# Mutating a nanobody against molybdenum cofactor guanylyltransferase

The target, a bacterial molybdenum cofactor guanylyltransferase: MDAIDKTTAIVLAGGKGSRMNYQEKAWLIHRDKPLIMHVLDCITSQVSNTLISRNQLDERYESLPYACFKDSDNQFEGPLSGIVACLRGVKTEYTLVVPCDAPNLPGNLVTGLMEGIKDSDVCIAQDSERDQPLIMLARTDVLESINRYLSEGRRSVHGWLNRHDFARVRFPEHQLHNINEVAQLE

The starting nanobody (VHH): QVQLQQSGGGLVQAGGSLRLSCAASGRTSDIAYMGWFRQAPGKEREFVGGIYPIIGYITYADSVRGRFTISRDDAKATVYLQMNSLKPEDTAVYYCATLLRGSGGGRGRNGYIWGQGTQVTVSS

The predicted pose of the binder on its target:
Amino acid sequence: MDAIDKTTAIVLAGGKGSRMNYQEKAWLIHRDKPLIMHVLDCITSQVSNTLISRNQLDERYESLPYACFKDSDNQFEGPLSGIVACLRGVKTEYTLVVPCDAPNLPGNLVTGLMEGIKDSDVCIAQDSERDQPLIMLARTDVLESINRYLSEGRRSVHGWLNRHDFARVRFPEHQLHNINEVAQLE
Amino acid sequence: QVQLQQSGGGLVQAGGSLRLSCAASGRTSDIAYMGWFRQAPGKEREFVGGIYPIIGYITYADSVRGRFTISRDDAKATVYLQMNSLKPEDTAVYYCATLLRGSGGGRGRNGYIWGQGTQVTVSS
Repeated sequence: MDAIDKTTAIVLAGGKGSRMNYQEKAWLIHRDKPLIMHVLDCITSQVSNTLISRNQLDERYESLPYACFKDSDNQFEGPLSGIVACLRGVKTEYTLVVPCDAPNLPGNLVTGLMEGIKDSDVCIAQDSERDQPLIMLARTDVLESINRYLSEGRRSVHGWLNRHDFARVRFPEHQLHNINEVAQLE
Repeated sequence: QVQLQQSGGGLVQAGGSLRLSCAASGRTSDIAYMGWFRQAPGKEREFVGGIYPIIGYITYADSVRGRFTISRDDAKATVYLQMNSLKPEDTAVYYCATLLRGSGGGRGRNGYIWGQGTQVTVSS
């Protein structure tokens, strides 16, 4: 059984960073298709199932085959709450988490992270400049600890990671690049 | 609840063209995705292309981009794969597959409803 059979993806389309230019970032057009569709086109071929975390109802999410889970009504919870919102839909040993605004993700993302995770709880992507903690492969049962972490009033992704054994795998910076402002859209 | 019936296929010389059809029946209003996949002997099933019919978005695998075209007839709940400039390496059994709303998605996995398969053979 290969890594694809053991992994469910969560695409984070909700949380504080979900809007740009007064619109939902996931659906802004980049290179003739919505940002989220770049991510879905890449990820769905690498996993056995895909879930979406989003803030608000939108016909466009409901028109997709992927199950959607509403992020917390509390808008300041951060990206970890988006992961928790989807956990009940995950039935695989591993969970991949990716943001909706990284349009250049590589076709070897899951296999690369799976090779790096080994005996660790979590494996995150990094580039030459920094960690990319919202691009992660985690053992699904480890993600349950996020609920306790959030209940303590904490929200930092690295803060949660530091409670666990985690590994890093390097990818070229351009593959992990996020779209954060309108000028970056092509 | 939803059934897929494929048609088309056959033998063609390299450089030739074929069109495959995938007709859905049953509760077709629940369809959120229609994809084409192929499997050569001894190889894993691979993605060819697909369409999200409600938002109108179409995507292709790199190996077929520019040569294959997906189109649809919404009134007939049918999706087509037009295959041009065929190469011997395109030889495979071609499958259409659908995902219903909220069923999930991944390569050859949970939630897919599959057509019966159609052989395409490209001779040199």

The site includes a hydrophobic patch of target residues M37, L64, P65 and Y66, with K33 and D41 alongside. The binder's CDR2 loop covers this area, and CDR1 also touches L64 and P65. The glycine-rich CDR3 makes backbone hydrogen bonds to target P65, T44, V47, N49 and T50, and reaches the acidic D2.

Numbering is sequential along each chain rather than by an antibody scheme. All structures and outcomes here are computed predictions, untested by experiment. Each trial mutates the baseline, the best design so far, and is compared with it.

## Trial 1: T to F at position 59, S to P at position 103

This pair is predicted to be severely damaging. In the baseline, T59 of CDR2 hydrogen-bonds to target D41, and S103 of CDR3 bonds backbone to backbone with target P65. The variant cannot be placed reliably on the target. Phenylalanine lacks a hydroxyl and proline a backbone NH, so either could be responsible.

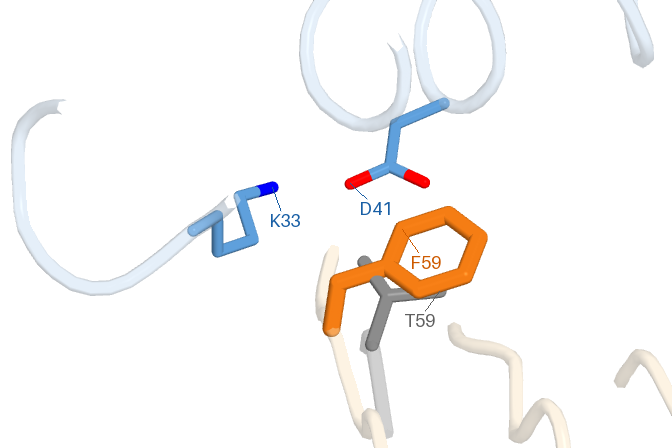
T to F at position 59 near target K33 and D41, with the old side chain gray, the new one orange and target residues blue. Each close-up shows one of several predicted models, with close polar atoms joined by dashes; the discussion ignores those that don't recur across predictions.

## Trial 2: Y to H at position 52

Histidine makes a far poorer predicted binder. Y52 of CDR2 lies against target M37, L64, P65 and Y66 and hydrogen-bonds to Y66, whereas the variant has no dependable binding pose. A smaller, more polar ring probably suits this hydrophobic patch badly.

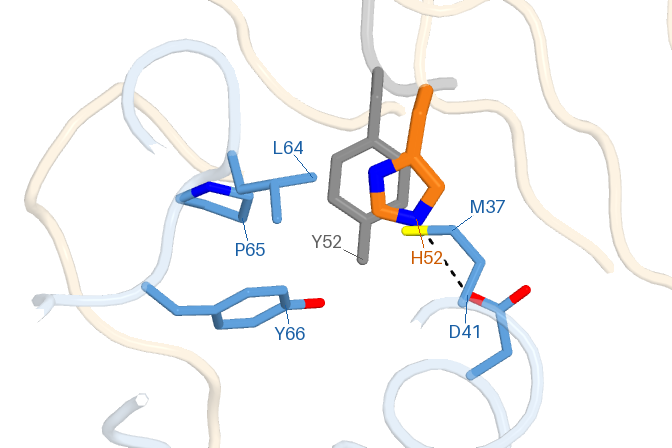
Y to H at position 52, with target M37, L64, P65 and Y66.

## Trial 3: Y to R at position 33

This CDR1 mutation is expected to hurt. The tyrosine rests on target P65, while arginine forms a salt bridge with target D41. Elsewhere, binder Y52 stops packing against target Y66, and binder G105 loses hydrogen bonds to target N49 and T50. A new salt bridge does not guarantee a net gain.

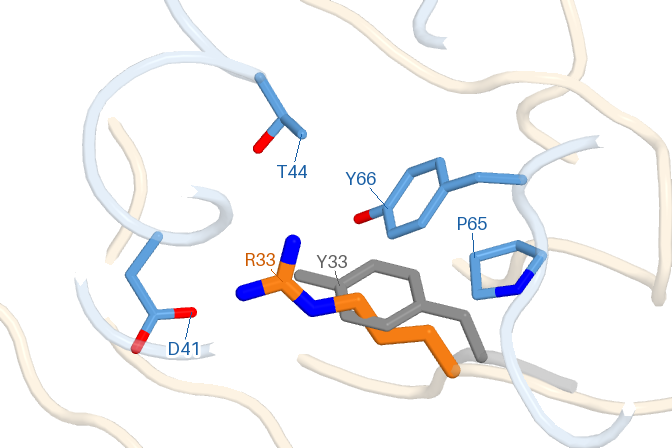
Y to R at position 33, with target D41, T44, P65 and Y66.

## Trial 4: Y to K at position 33

Lysine is predicted to be tolerated, with no real change, and the baseline stays. It only grazes target P65, and binder G105 loses the same bonds as with arginine. The tyrosine's packing therefore seems dispensable, though the contacts do not clearly explain why the two basic residues differ.

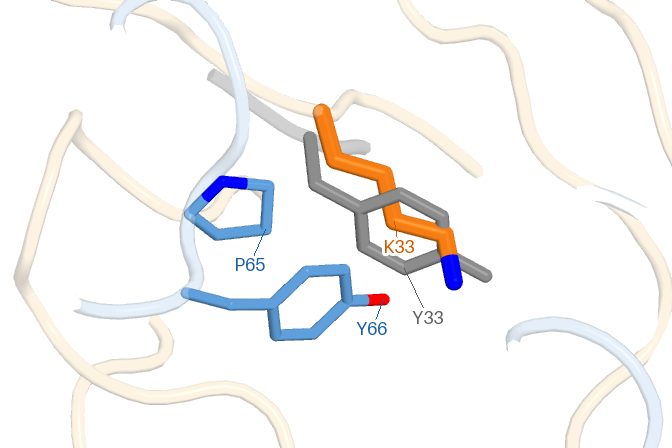
Y to K at position 33, beside target P65 and Y66.

## Trial 5: T to Y at position 59, L to F at position 99

The variant is predicted to bind much more weakly. Binder T59 ordinarily bonds to target D41, and L99 of CDR3 touches target P65. With both enlarged, no trustworthy pose emerges. Crowding is plausible, but cannot be assigned to either ring.

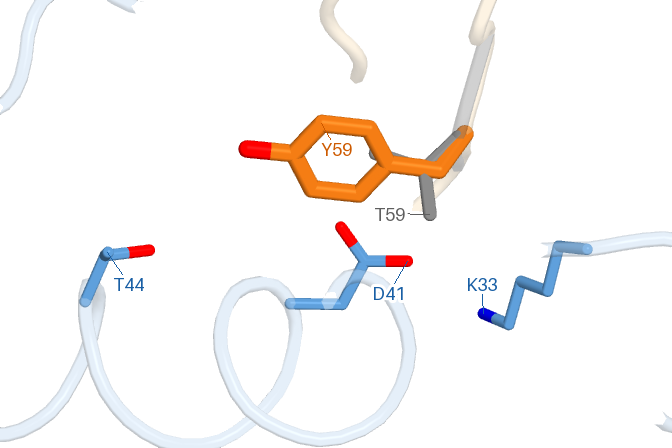
T to Y at position 59, overlaid on the baseline pose near target K33, D41 and T44.

## Trial 6: Y to E at position 52

Glutamate is predicted to impair binding greatly, and the nanobody's placement becomes uncertain. It puts a charge where the tyrosine ring covers target M37, L64 and P65. Burying a carboxylate among such nonpolar side chains is likely to be costly.

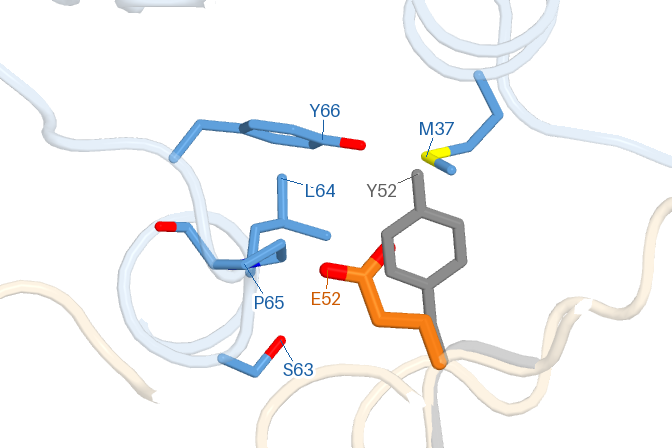
Y to E at position 52, overlaid on the baseline pose near target M37, L64, P65 and Y66.

## Trial 7: R to Q at position 107

The result is a poorer predicted binder. R107 of CDR3 forms a salt bridge with target D2, lies against I4 and S45, and makes backbone bonds to T44 and V47. Glutamine keeps no lasting contact, and the nanobody shifts. Arginine's charge and reach appear to anchor this part of the loop.

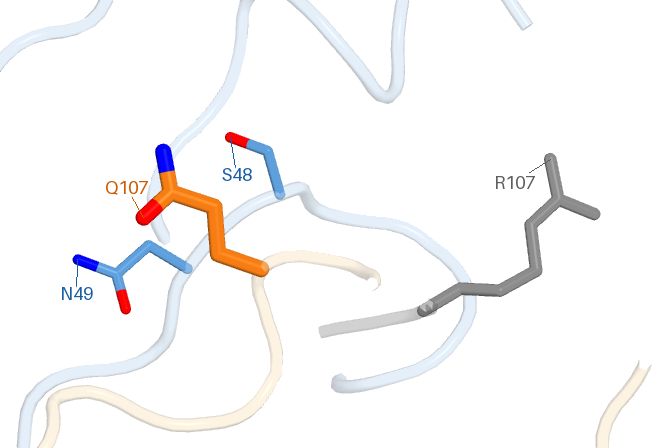
R to Q at position 107 near target S48 and N49, with the baseline overlaid on the new pose.

## Trial 8: Y to N at position 33, Y to L at position 52

Together these mutations are expected to hurt badly. They remove rings that meet the target around P65, and the variant finds no convincing pose. The earlier single mutations make position 52 the likelier cause, but neither substitution is isolated here.

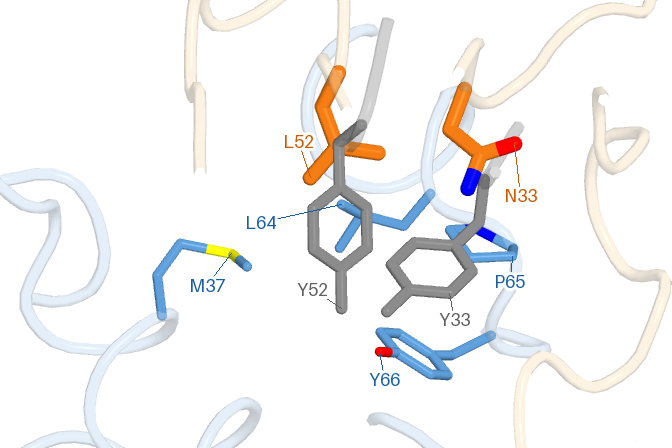
Y to L at position 52 and Y to N at position 33, with target M37, L64, P65 and Y66.

## Trial 9: Y to N at position 33, I to K at position 55

Predicted binding is far weaker. In the baseline, Y33 touches target P65 and I55 of CDR2 sits against target W27; the variant's contacts cannot be read with confidence. Losing a nonpolar partner for the tryptophan may matter, although the asparagine could also contribute.

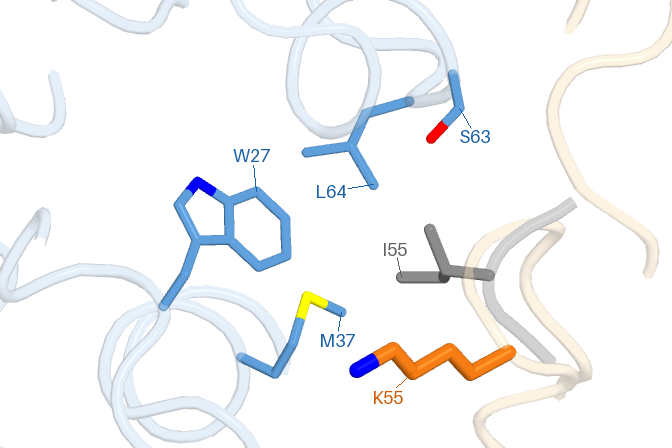
I to K at position 55, overlaid on the baseline pose near target W27, M37, S63 and L64.

## Trial 10: G to L at position 104

Leucine in this CDR3 position is predicted to be damaging. The glycine's backbone bond to target P65 disappears, and leucine finds no stable partner. The nanobody moves, and its Y57 loses hydrogen bonds to target K33 and D41. The loop may need glycine's small size or backbone freedom.

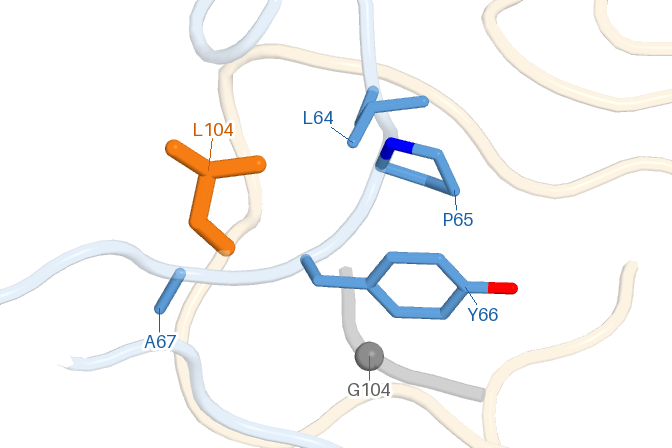
G to L at position 104 near target L64 to A67, with the baseline overlaid on the new pose.

## Trial 11: R to F at position 101

This CDR3 mutation is predicted to impair binding severely. Arginine only brushes target E62, L64 and P65, while phenylalanine settles against S63. However, the pose changes, and binder G102 and S103 lose their backbone bonds to target P65. The ring seems to gain its contact at the loop's expense.

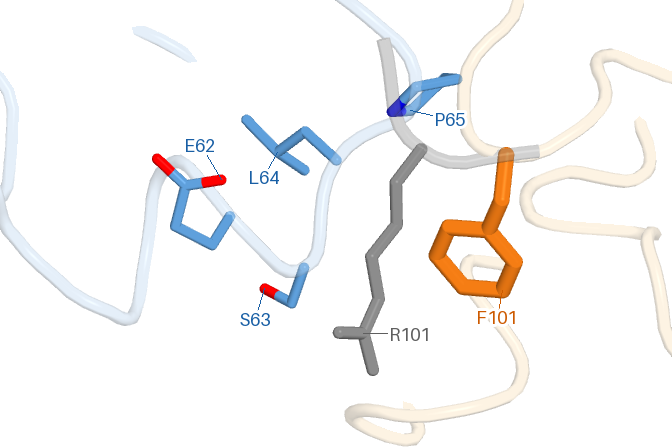
R to F at position 101, with target E62, S63, L64 and P65.

## Trial 12: I to Y at position 55, S to L at position 103

This variant is predicted to bind more weakly. Binder position 55 trades target W27 for packing against S63 and L64 and a hydrogen bond to the R60 backbone. Binder position 103 loses its bond to target P65. As the pose shifts, binder Y57 gives up its bonds to target K33 and D41. Either mutation could drive the rearrangement.

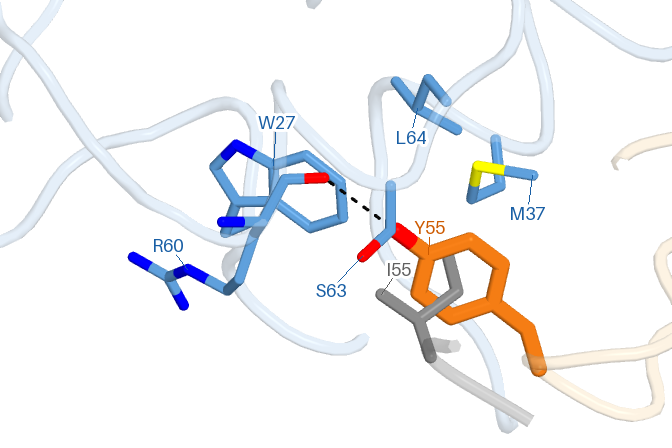
I to Y at position 55, with target W27, R60, S63 and L64.

## Trial 13: R to Y at position 101, G to R at position 104

The pair gives a much poorer predicted binder, with no reliable pose. Baseline R101 skims the target near L64, and baseline G104 bonds to target P65. A ring at 101 and a side chain at 104 each echo an earlier setback, so both may disturb CDR3.

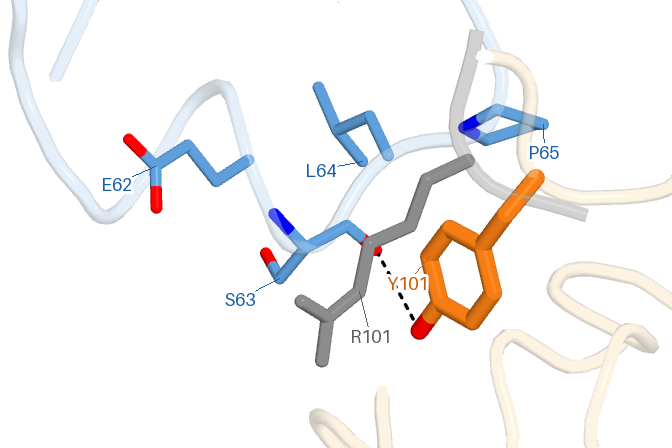
R to Y at position 101, with target E62, S63, L64 and P65.

## Trial 14: G to M at position 104, R to Q at position 109

These CDR3 mutations are expected to hurt. Methionine loses the glycine's bond to target P65, and glutamine exchanges arginine's packing against target S48 for a faint touch on N49. The binder shifts, shedding backbone bonds to target T44, N49 and T50. This fits a need for glycine at 104, without clearing position 109.

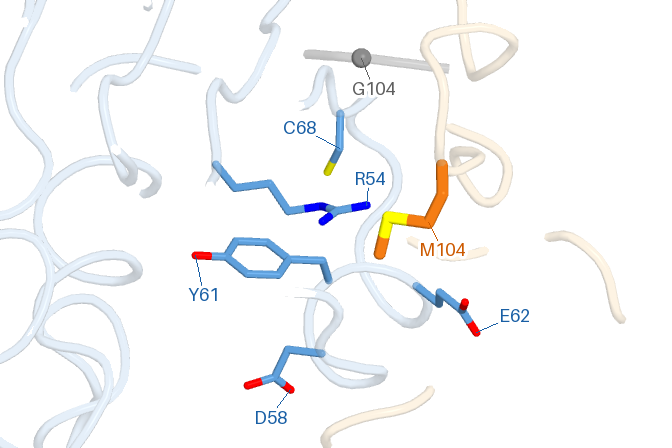
G to M at position 104 near target R54, Y61 and E62, with the baseline overlaid on the new pose.

## Trial 15: Y to M at position 52

Methionine is predicted to impair binding, though less than histidine or glutamate. It still meets target M37, L64, P65 and Y66, but the hydrogen bond to Y66 goes, as does binder T59's packing against target D41. A flexible nonpolar chain probably substitutes only partly for a broad, rigid ring.

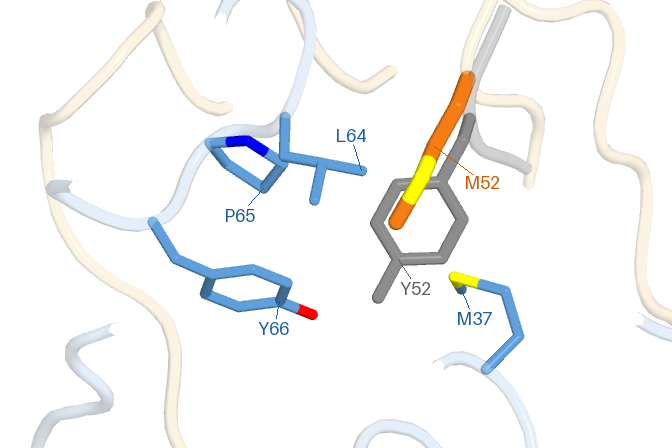
Y to M at position 52, with target M37, L64, P65 and Y66.

## Trial 16: Y to I at position 52, T to H at position 59

A large loss of binding is predicted. The mutations replace the ring on the target's hydrophobic patch and the threonine bonded to target D41, leaving no credible pose. Branched isoleucine may fit the patch poorly, but its effect cannot be separated from the histidine's.

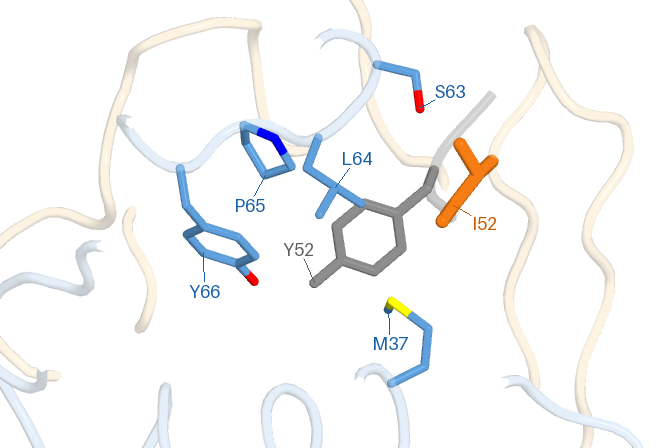
Y to I at position 52, with target M37, L64, P65 and Y66.

## Trial 17: G to Y at position 111

Tyrosine is predicted to improve binding, and this variant becomes the baseline. The CDR3 glycine has no persistent contact, whereas tyrosine lies against target S48 and N49 and hydrogen-bonds to the S48 backbone. Binder G102 also gains a backbone bond to target L64. These additions apparently outweigh lost packing of binder Y52 and T59 against target Y66 and D41, respectively.

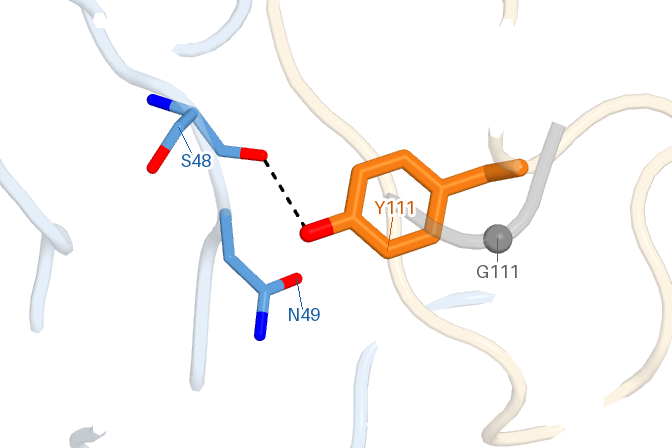
G to Y at position 111, with target S48 and N49.

## Trial 18: Y to F at position 52, R to K at position 101

The variant is predicted to bind more tightly than the Y111 baseline, and both mutations are kept. Phenylalanine still covers target M37, L64 and P65 without the hydrogen bond to Y66, suggesting that the ring matters more than the hydroxyl. Lysine rests against target S63, which arginine only grazes, and binder R107 gains a salt bridge with target D5. Neither mutation can be credited alone.

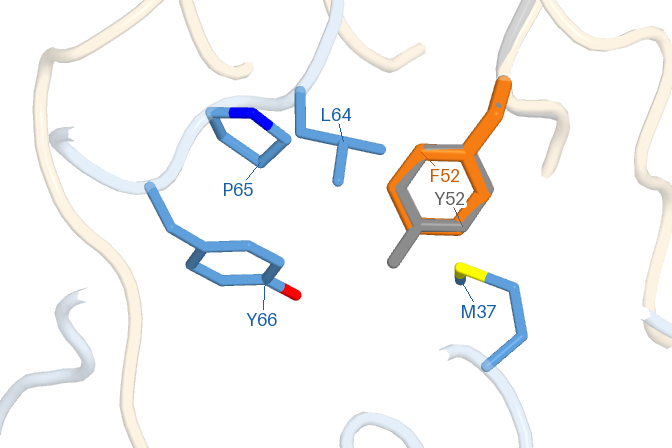
Y to F at position 52, with target M37, L64, P65 and Y66.

## The final design

The best design overall is a far better predicted binder than the start. It carries Y to F at position 52, R to K at position 101 and G to Y at position 111.

Its sequence: QVQLQQSGGGLVQAGGSLRLSCAASGRTSDIAYMGWFRQAPGKEREFVGGIFPIIGYITYADSVRGRFTISRDDAKATVYLQMNSLKPEDTAVYYCATLLKGSGGGRGRNYYIWGQGTQVTVSS

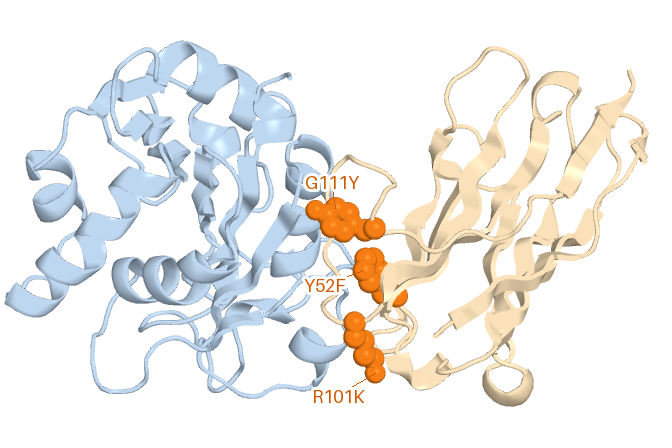
The final complex, with the target pale blue, the binder pale orange and side chains that differ from the start as orange spheres.

## What this target wants from a binder

The predictions favor a largely nonpolar aromatic ring, phenylalanine or tyrosine, at binder position 52, over target M37, L64 and P65. Nearby, the best design keeps I55 against target W27 and Y57 bonded to target K33 and D41, although neither is tested alone.

In CDR3, they favor glycine at 104, within a stretch whose backbone bonds to target P65, and arginine at 107, facing target D2 and D5. Tyrosine at 111 extends the interface over target S48 and N49. Position 101 suits a flexible basic side chain, lysine or arginine.

The predictions disfavor histidine, glutamate or methionine at 52, arginine at 33, a ring at 101, bulk at 104 and glutamine at 107. Rings at 59 and replacements of S103 also fare poorly, though only ever tried alongside other mutations. A new contact is expected to help most when it leaves the pose and the CDR3 backbone bonds intact.